# Reshaping a minibinder against a bacterial HARE-type domain

The starting design is a helical minibinder of 74 residues that lays its first helix against a bacterial HTH HARE-type domain-containing protein. All structures and outcomes here are computed, so they are plausible estimates rather than measurements.

Target sequence: MKERTIAEAAVEVLKAAKEPMTAAEITQVILDKGLYEFNTKDQVGMVRRAIARRCEGYTRKDSLPQKEFSKTSDGKFHLKK

Starting binder: SDERLYELIENRFSNKADLEKNEKAKMLFPEFAKEFIKKIKKEGVKPKDYKKVVDKDFDKELKKFEKKYGVKIQ

Modelled complex:
């Protein structure tokens, strides 16, 4: 049963990672491990948007209060410390 | 959860419009999702049925939204 959100899948990927990852890299691991079932051609965009909503410093109106992610200066994502 | 519903709706919507490049779609999607989620929860739909209901009702709800706000989503 796969009722996991994209944000939850991204947390799992980043917990195992040795370094920050791009949205595309995170997406590929999600697909390889079957962590989320997409119903779109815009898989990387879905992942990027889901992470951004829970990312520190994100100020758009779709921001979520649970800030689980941070973004490096070169645009990669990692878990909030 | 509401985030799961939001993602199910976003999966379908992103096939209709480019949420990265289409400014109109990007501005309207959050409100469309909010209204659709509100309806689903008001109807008492259980989480195990969320995907089925979203898939079944998506086109109808999008047409209602477009008509209500006088817009057309590409």
């Amino acid at each position: 049963m796969k009722e996991r959100t994209i944000a939850e899948a991204a947390v799992e990927v980043l917990k195992a990672a040795k370094e920050p990852m791009t949205a595309a890299e995170i997406t590929q691991v999600i697909l390889d491990k079957g962590l989320y079932e997409f119903n779109t051609k815009d898989q990387v965009g879905m992942v990027r948007r889901a992470i951004a909503r829970r990312c520190e410093g994100y100020t758009r109106k779709d921001s979520l209060p649970q800030k689980e992610f941070s973004k490096t200066s070169d645009g990669k994502f990692h878990l909030k410390k | 959860s509401d985030e799961r519903l939001y993602e199910l709706i976003e999966n379908r919507f992103s096939n209709k419009a480019d949420l990265e490049k289409n400014e109109k779609a990007k501005m309207l999607f959050p409100e469309f999702a909010k209204e659709f989620i509100k309806k689903i929860k008001k109807e008492g739909v259980k989480p195990k049925d969320y995907k089925k209901v979203v898939d079944k009702d998506f086109d109808k709800e999008l047409k209602k939204f477009e008509k209500k706000y006088g817009v057309k989503i590409q």

Along that helix, binder E3 forms a salt bridge with target R54, and binder E10 with target R49 and R53. Binder E7 hydrogen-bonds to the target's Y36 and I6 backbone, while binder N11, S14 and N15 bond to the target loop spanning Y36 to K41. Just beyond the helix, binder E20 pairs with target R48 and R49.

Each variant is built on, and compared with, the best design so far: the incumbent. Substitutions always refer to the binder.

## E20D/K26F

Binder E20 bridges target R48 and R49 but lies near the like-charged target D42. K26, in the binder's second helix, has no stable partner on the target. The pair is predicted to strengthen binding greatly and is carried forward.

D20 keeps the same neighbours. F26 rests against target R60 and D62, while binder E23 gains a salt bridge to target R60 and binder M27 engages target K61. The aromatic ring plausibly helps dock the second helix on this loop, though neither substitution is tested alone.

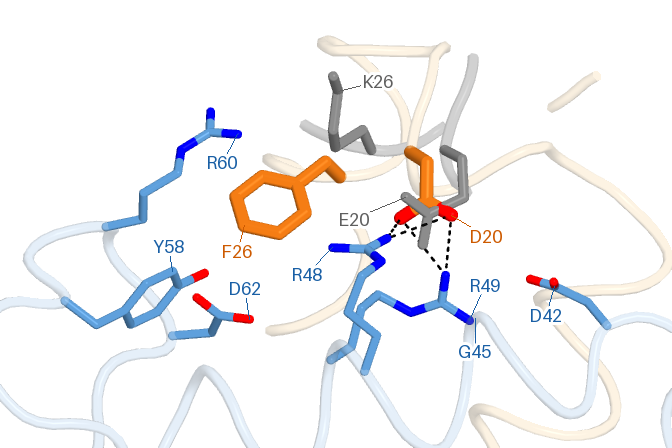
E20D/K26F near target R48, R49, R60 and D62, with old side chains gray, new ones orange and target residues blue. Each close-up shows one of several predicted models, with close polar atoms joined by dashes; the text follows the consensus of the predictions, so the two can differ.

## E10Q/K51E

Binder E10 lies against target M46 and pairs with target R49 and R53; K51, in the binder's third helix, makes no lasting contact. This variant scores far below the incumbent.

Q10 trades its salt bridges for a hydrogen bond to target R49. E51 bonds to target N39, but binder N11 and N15 lose bonds to that loop. Removing a negative charge beside the arginines probably contributes.

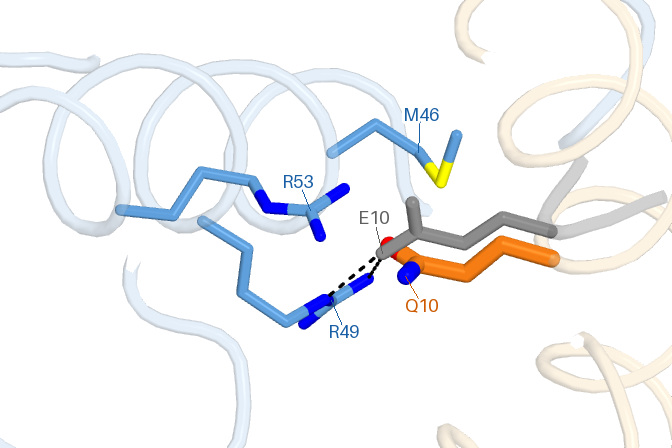
E10Q beside target M46, R49 and R53.

## N11Q/N15D

Binder N11 hydrogen-bonds to the target's Y36 and N39 backbone, and binder N15 to target T40 and the flanking backbone. Together, the substitutions are predicted to strengthen binding, and both are kept.

Q11 preserves its bonds, adds a backbone hydrogen bond with target T40, and nestles against target T40 and M46. D15 still holds the target's T40 and K41 backbone. Glutamine's extra reach may improve the fit, although D15 could share the credit.

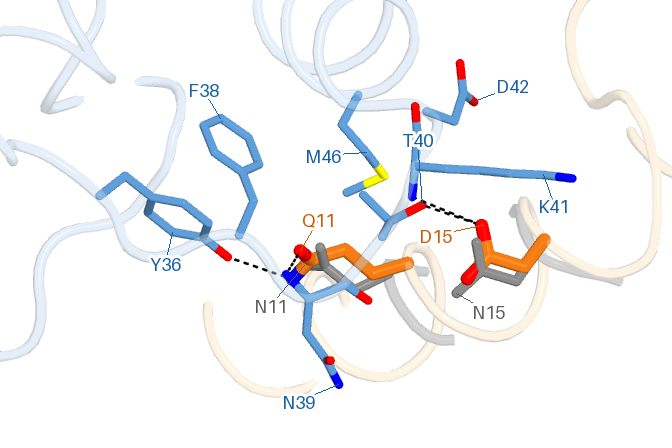
N11Q/N15D with target Y36, N39, T40, K41 and M46.

## E3Y/E7V/D15E

Binder E3 pairs with target R54, binder E7 bonds to target I6 and Y36, and binder D15 holds target T40 and K41. Replacing all three is predicted to weaken binding sharply.

The binder can no longer be placed reliably. Losing the acids at positions 3 and 7 is a plausible cause, since neither replacement offers a negative charge.

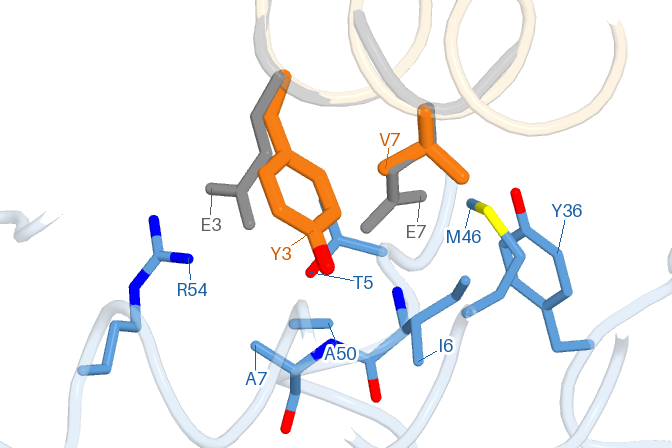
E7V and E3Y laid onto the earlier design's pose, near target T5, I6, Y36 and R54.

## Q11T/S14H/F26L

Binder Q11 grips the target loop around N39, binder S14 meets target T40 and D42, and binder F26 leans on target R60 and D62. The result scores far below the incumbent.

No dependable binding arrangement emerges. Threonine may be too short or histidine too bulky, but their effects cannot be separated from the loss of the phenyl ring.

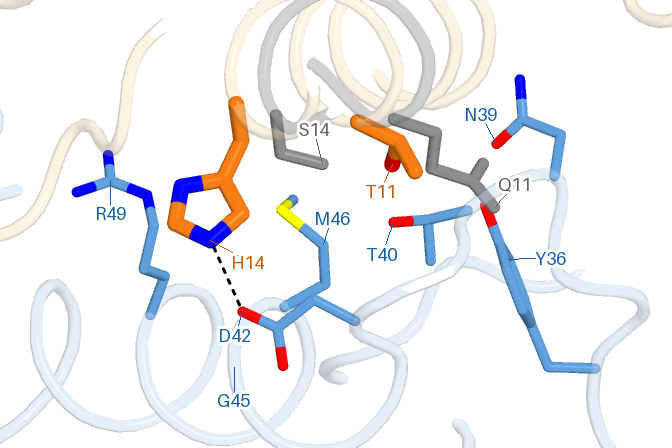
Q11T and S14H among target Y36, N39, T40 and D42.

## R12K/F36M/V45I

Binder R12 grazes target N39, while binder F36 and V45 have no regular contact with the target. Predicted binding is essentially unchanged, and the incumbent stays.

K12 is just as peripheral, and M36 and I45 find no partners, which probably explains the tolerance.

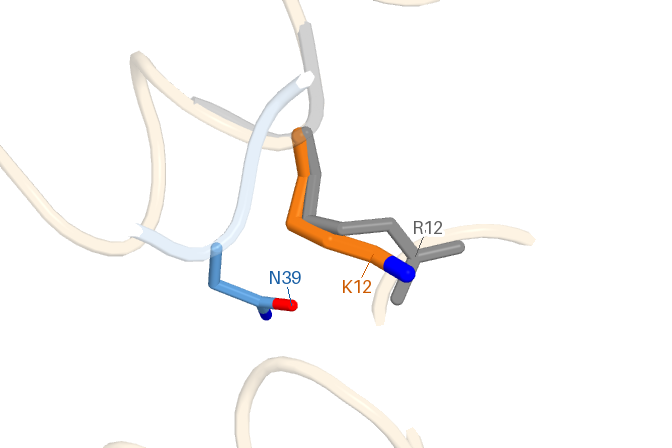
R12K beside target N39.

## F29L/P30V

In the binder's second helix, F29 is outside the interface and P30 sits against target K61. This variant scores below the incumbent.

V30 only brushes target K61 and D62. Binder Y6 gains contact with target D62, but binder M27 loses its bond to target K61, and binder K51 and D55 release target N39. Either substitution might shift how the helices sit.

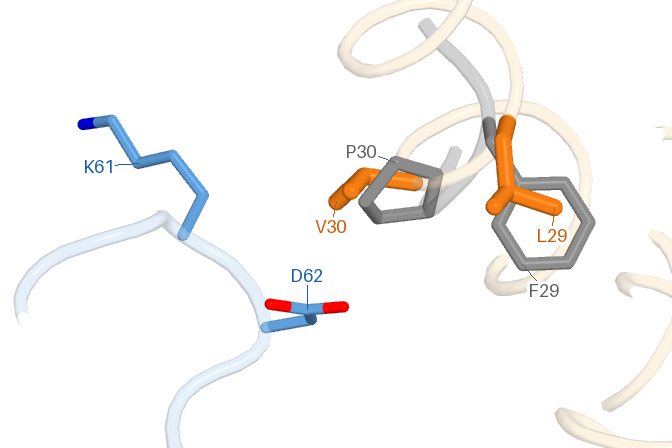
F29L/P30V near target K61 and D62.

## E3Q/E7L

Binder E3 and E7 both touch target T5, with their carboxylates engaging target R54, I6 and Y36. Predicted binding weakens greatly with this pair.

The binder's position becomes uncertain. Glutamine cannot form a salt bridge and leucine's side chain cannot hydrogen-bond, so lost polar pairing is the likely problem.

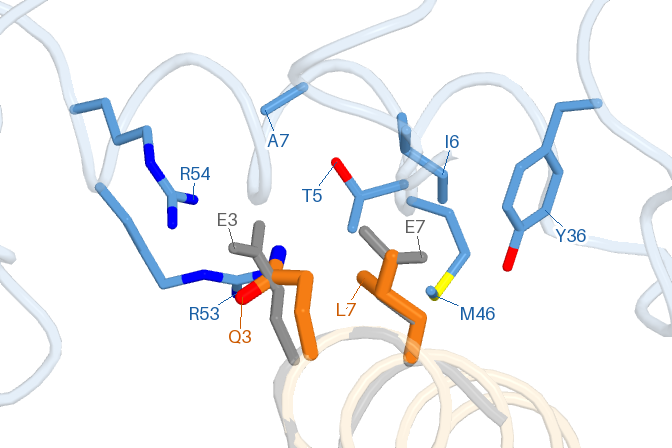
E3Q/E7L overlaid on the earlier design's pose, with target I6, Y36, R53 and R54.

## M27E/D59E

Binder M27 lies against target K61 and bonds to it through the backbone; binder D59 has no consistent target contact. The variant scores level with the incumbent and is not adopted.

E27 loses the close packing but retains the hydrogen bond, suggesting that the backbone matters more here than the side chain.

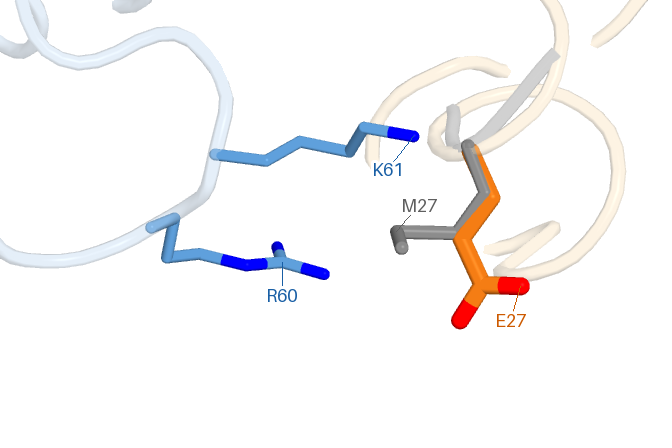
M27E next to target R60 and K61.

## E3D/E7F/E10Q

Binder E3 and E10 pair with target arginines, and between them binder E7 bonds to target I6 and Y36. This combination is predicted to weaken binding severely.

There is no trustworthy pose to inspect. Removing two negative charges and shortening a third acidic side chain probably spoils the match to this basic surface.

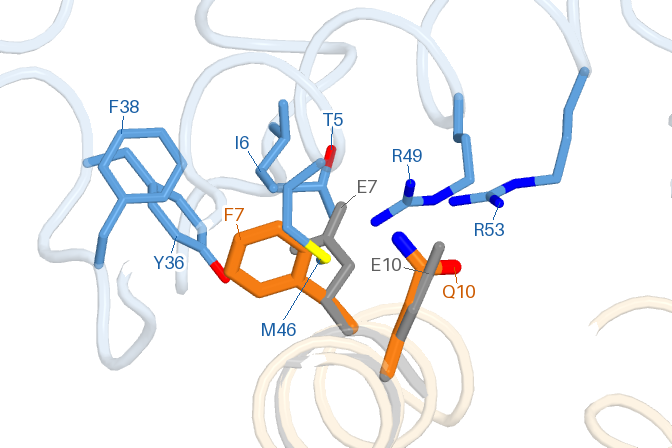
E7F and E10Q placed on the earlier design's pose, beside target I6, Y36, R49 and R53.

## E10D/K51V

Binder E10 contacts target M46, R49 and R53, and in the incumbent binder K51 touches target N39. The variant scores far lower.

D10 keeps its salt bridges, but V51 leaves target N39 and binder Q11 loses bonds to target Y36 and T40. New contacts from binder R12 and S14 apparently do not compensate. The shorter acid may pull the helix out of position, though K51V could also be responsible.

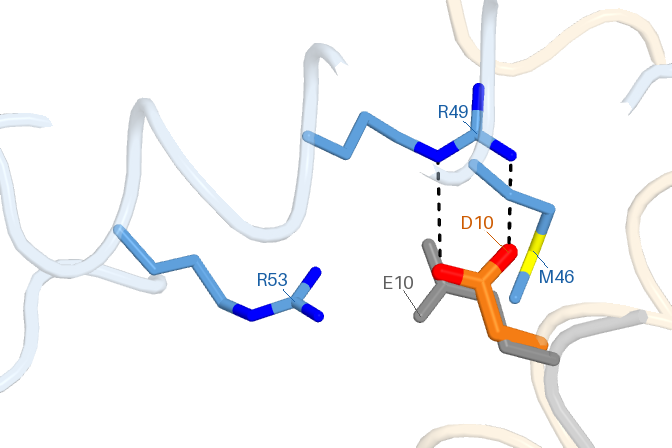
E10D facing target M46, R49 and R53.

## E7D/Q11H/M27N

Binder E7 and Q11 both hydrogen-bond to target Y36, while binder M27 contacts target K61. These substitutions are predicted to weaken binding substantially.

D7 keeps its bond to the target's I6 backbone and gains a salt bridge with target R53, and N27 behaves like M27. Neither D7 nor H11 hydrogen-bonds to target Y36, however, and binder S14 and D15 lose contacts with target T40. A disturbed fit along that loop seems the likeliest cause.

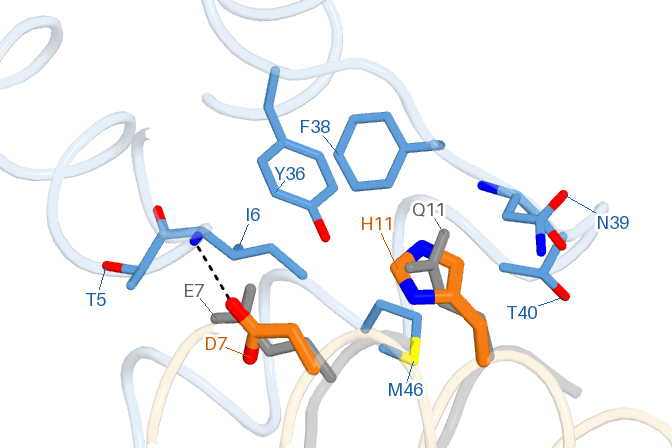
E7D and Q11H with target I6, Y36, N39 and T40.

## Y6I/D15S

Binder Y6 skims target R53, and binder D15 bonds to the target's T40 and K41 backbone. The pair scores far below the incumbent.

Binder I6 finds no stable partner, S15 only just reaches target T40, and binder S14 loses its bond there too. Serine may be too short to replace aspartate or asparagine, although losing the tyrosine could also matter.

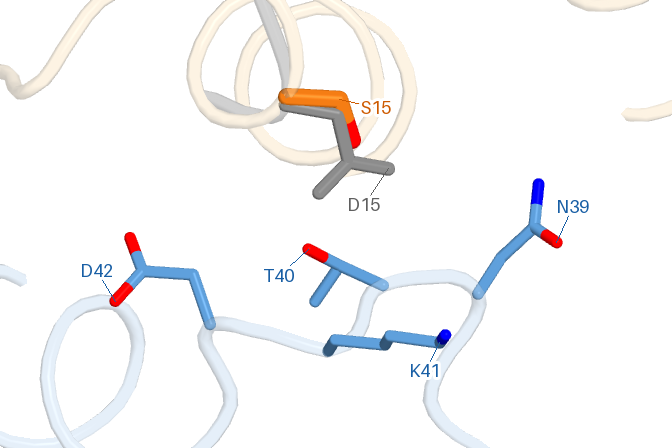
D15S beside target N39, T40, K41 and D42.

## M27N/K38A

Binder M27 meets target K61, whereas binder K38 lies outside the interface. Predicted binding stays about the same, so the incumbent remains.

N27 preserves both the packing and the backbone hydrogen bond, again suggesting a tolerant position.

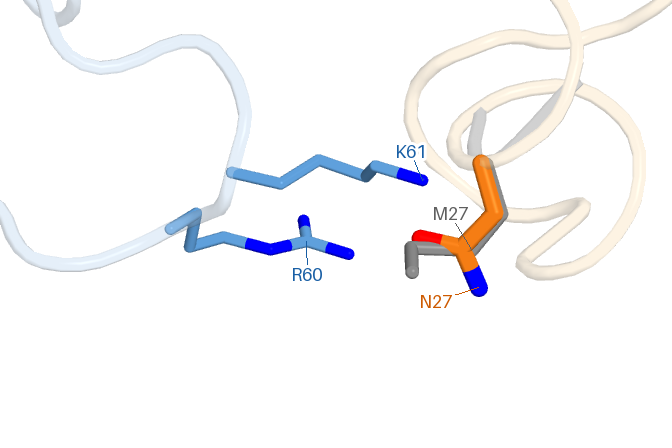
M27N alongside target R60 and K61.

## E3Y/E7L

Binder E3 supplies the salt bridge to target R54, and binder E7 the hydrogen bonds to target I6 and Y36. The variant scores far below the incumbent.

The prediction settles on no clear placement. Greasier side chains appear to be poor replacements for this pair of acids.

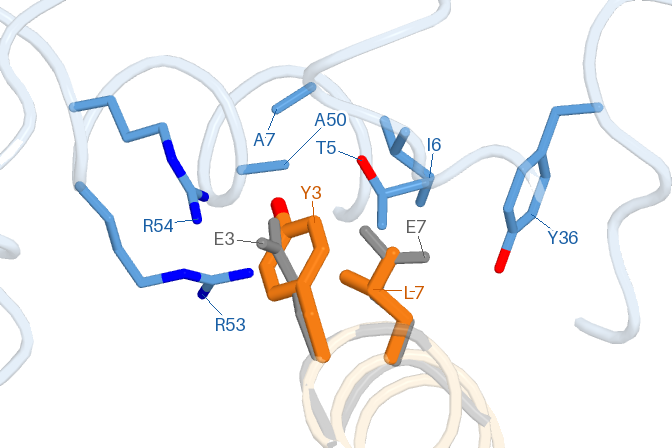
E3Y/E7L superimposed on the earlier design's pose, near target T5, I6, Y36 and R54.

## E7D/R12P/P47K

Binder E7 contacts target T5, I6 and Y36. Binder R12 lightly touches target N39, as binder P47 does the target's E3. This set is predicted to strengthen binding and becomes the incumbent.

D7 gives up target T5 and Y36, retains the bond to the target's I6 backbone and adds a salt bridge to target R53. That bridge may pay off while binder Q11 still holds target Y36, which would fit the poor showing of E7D alongside Q11H. P12 and K47 make no persistent target contact, so the contacts cannot explain any part they play.

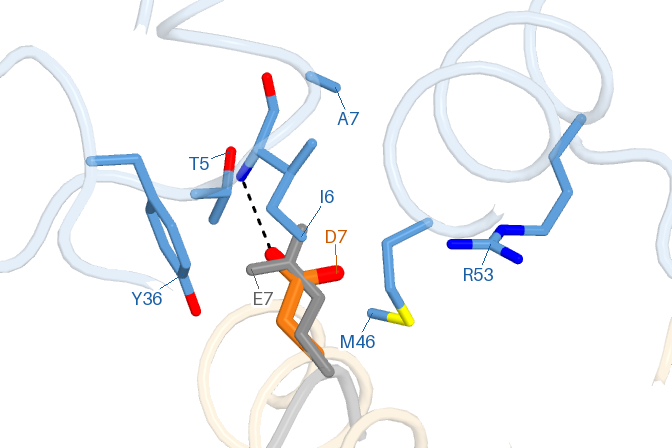
E7D among target T5, I6, Y36 and R53.

## The best design: E7D/N11Q/R12P/N15D/E20D/K26F/P47K

This design scores far above the start, with a confidently predicted interface.

Final binder: SDERLYDLIEQPFSDKADLDKNEKAFMLFPEFAKEFIKKIKKEGVKKKDYKKVVDKDFDKELKKFEKKYGVKIQ

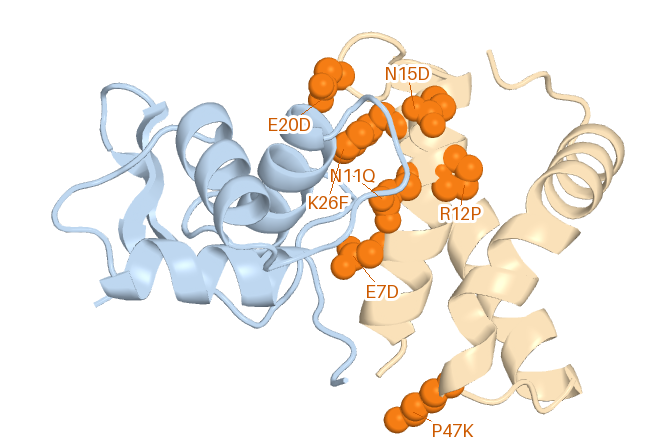
The final complex, with the target pale blue, the binder pale orange and side chains that differ from the start as orange spheres.

## What this target wants

The predictions favor an acidic face on the binder's first helix: glutamate at 3 for target R54, an acid at 7 for the target's I6 backbone, and glutamate at 10 for target R49 and R53. An acid at binder position 20 extends the pairing to target R48.

Against the target loop from Y36 to D42, they favor polar side chains of suitable reach: binder Q11, S14 and D15. The best design also meets target R60 to D62 through binder E23, an aromatic F26 and the backbone of position 27, where several side chains are tolerated.

The predictions argue against hydrophobic replacements at binder positions 3 and 7, neutralizing or shortening E10, disturbing the residues that bond to the loop, and changing F29 and P30 together. Because every substitution came with others, each single-position preference remains an inference.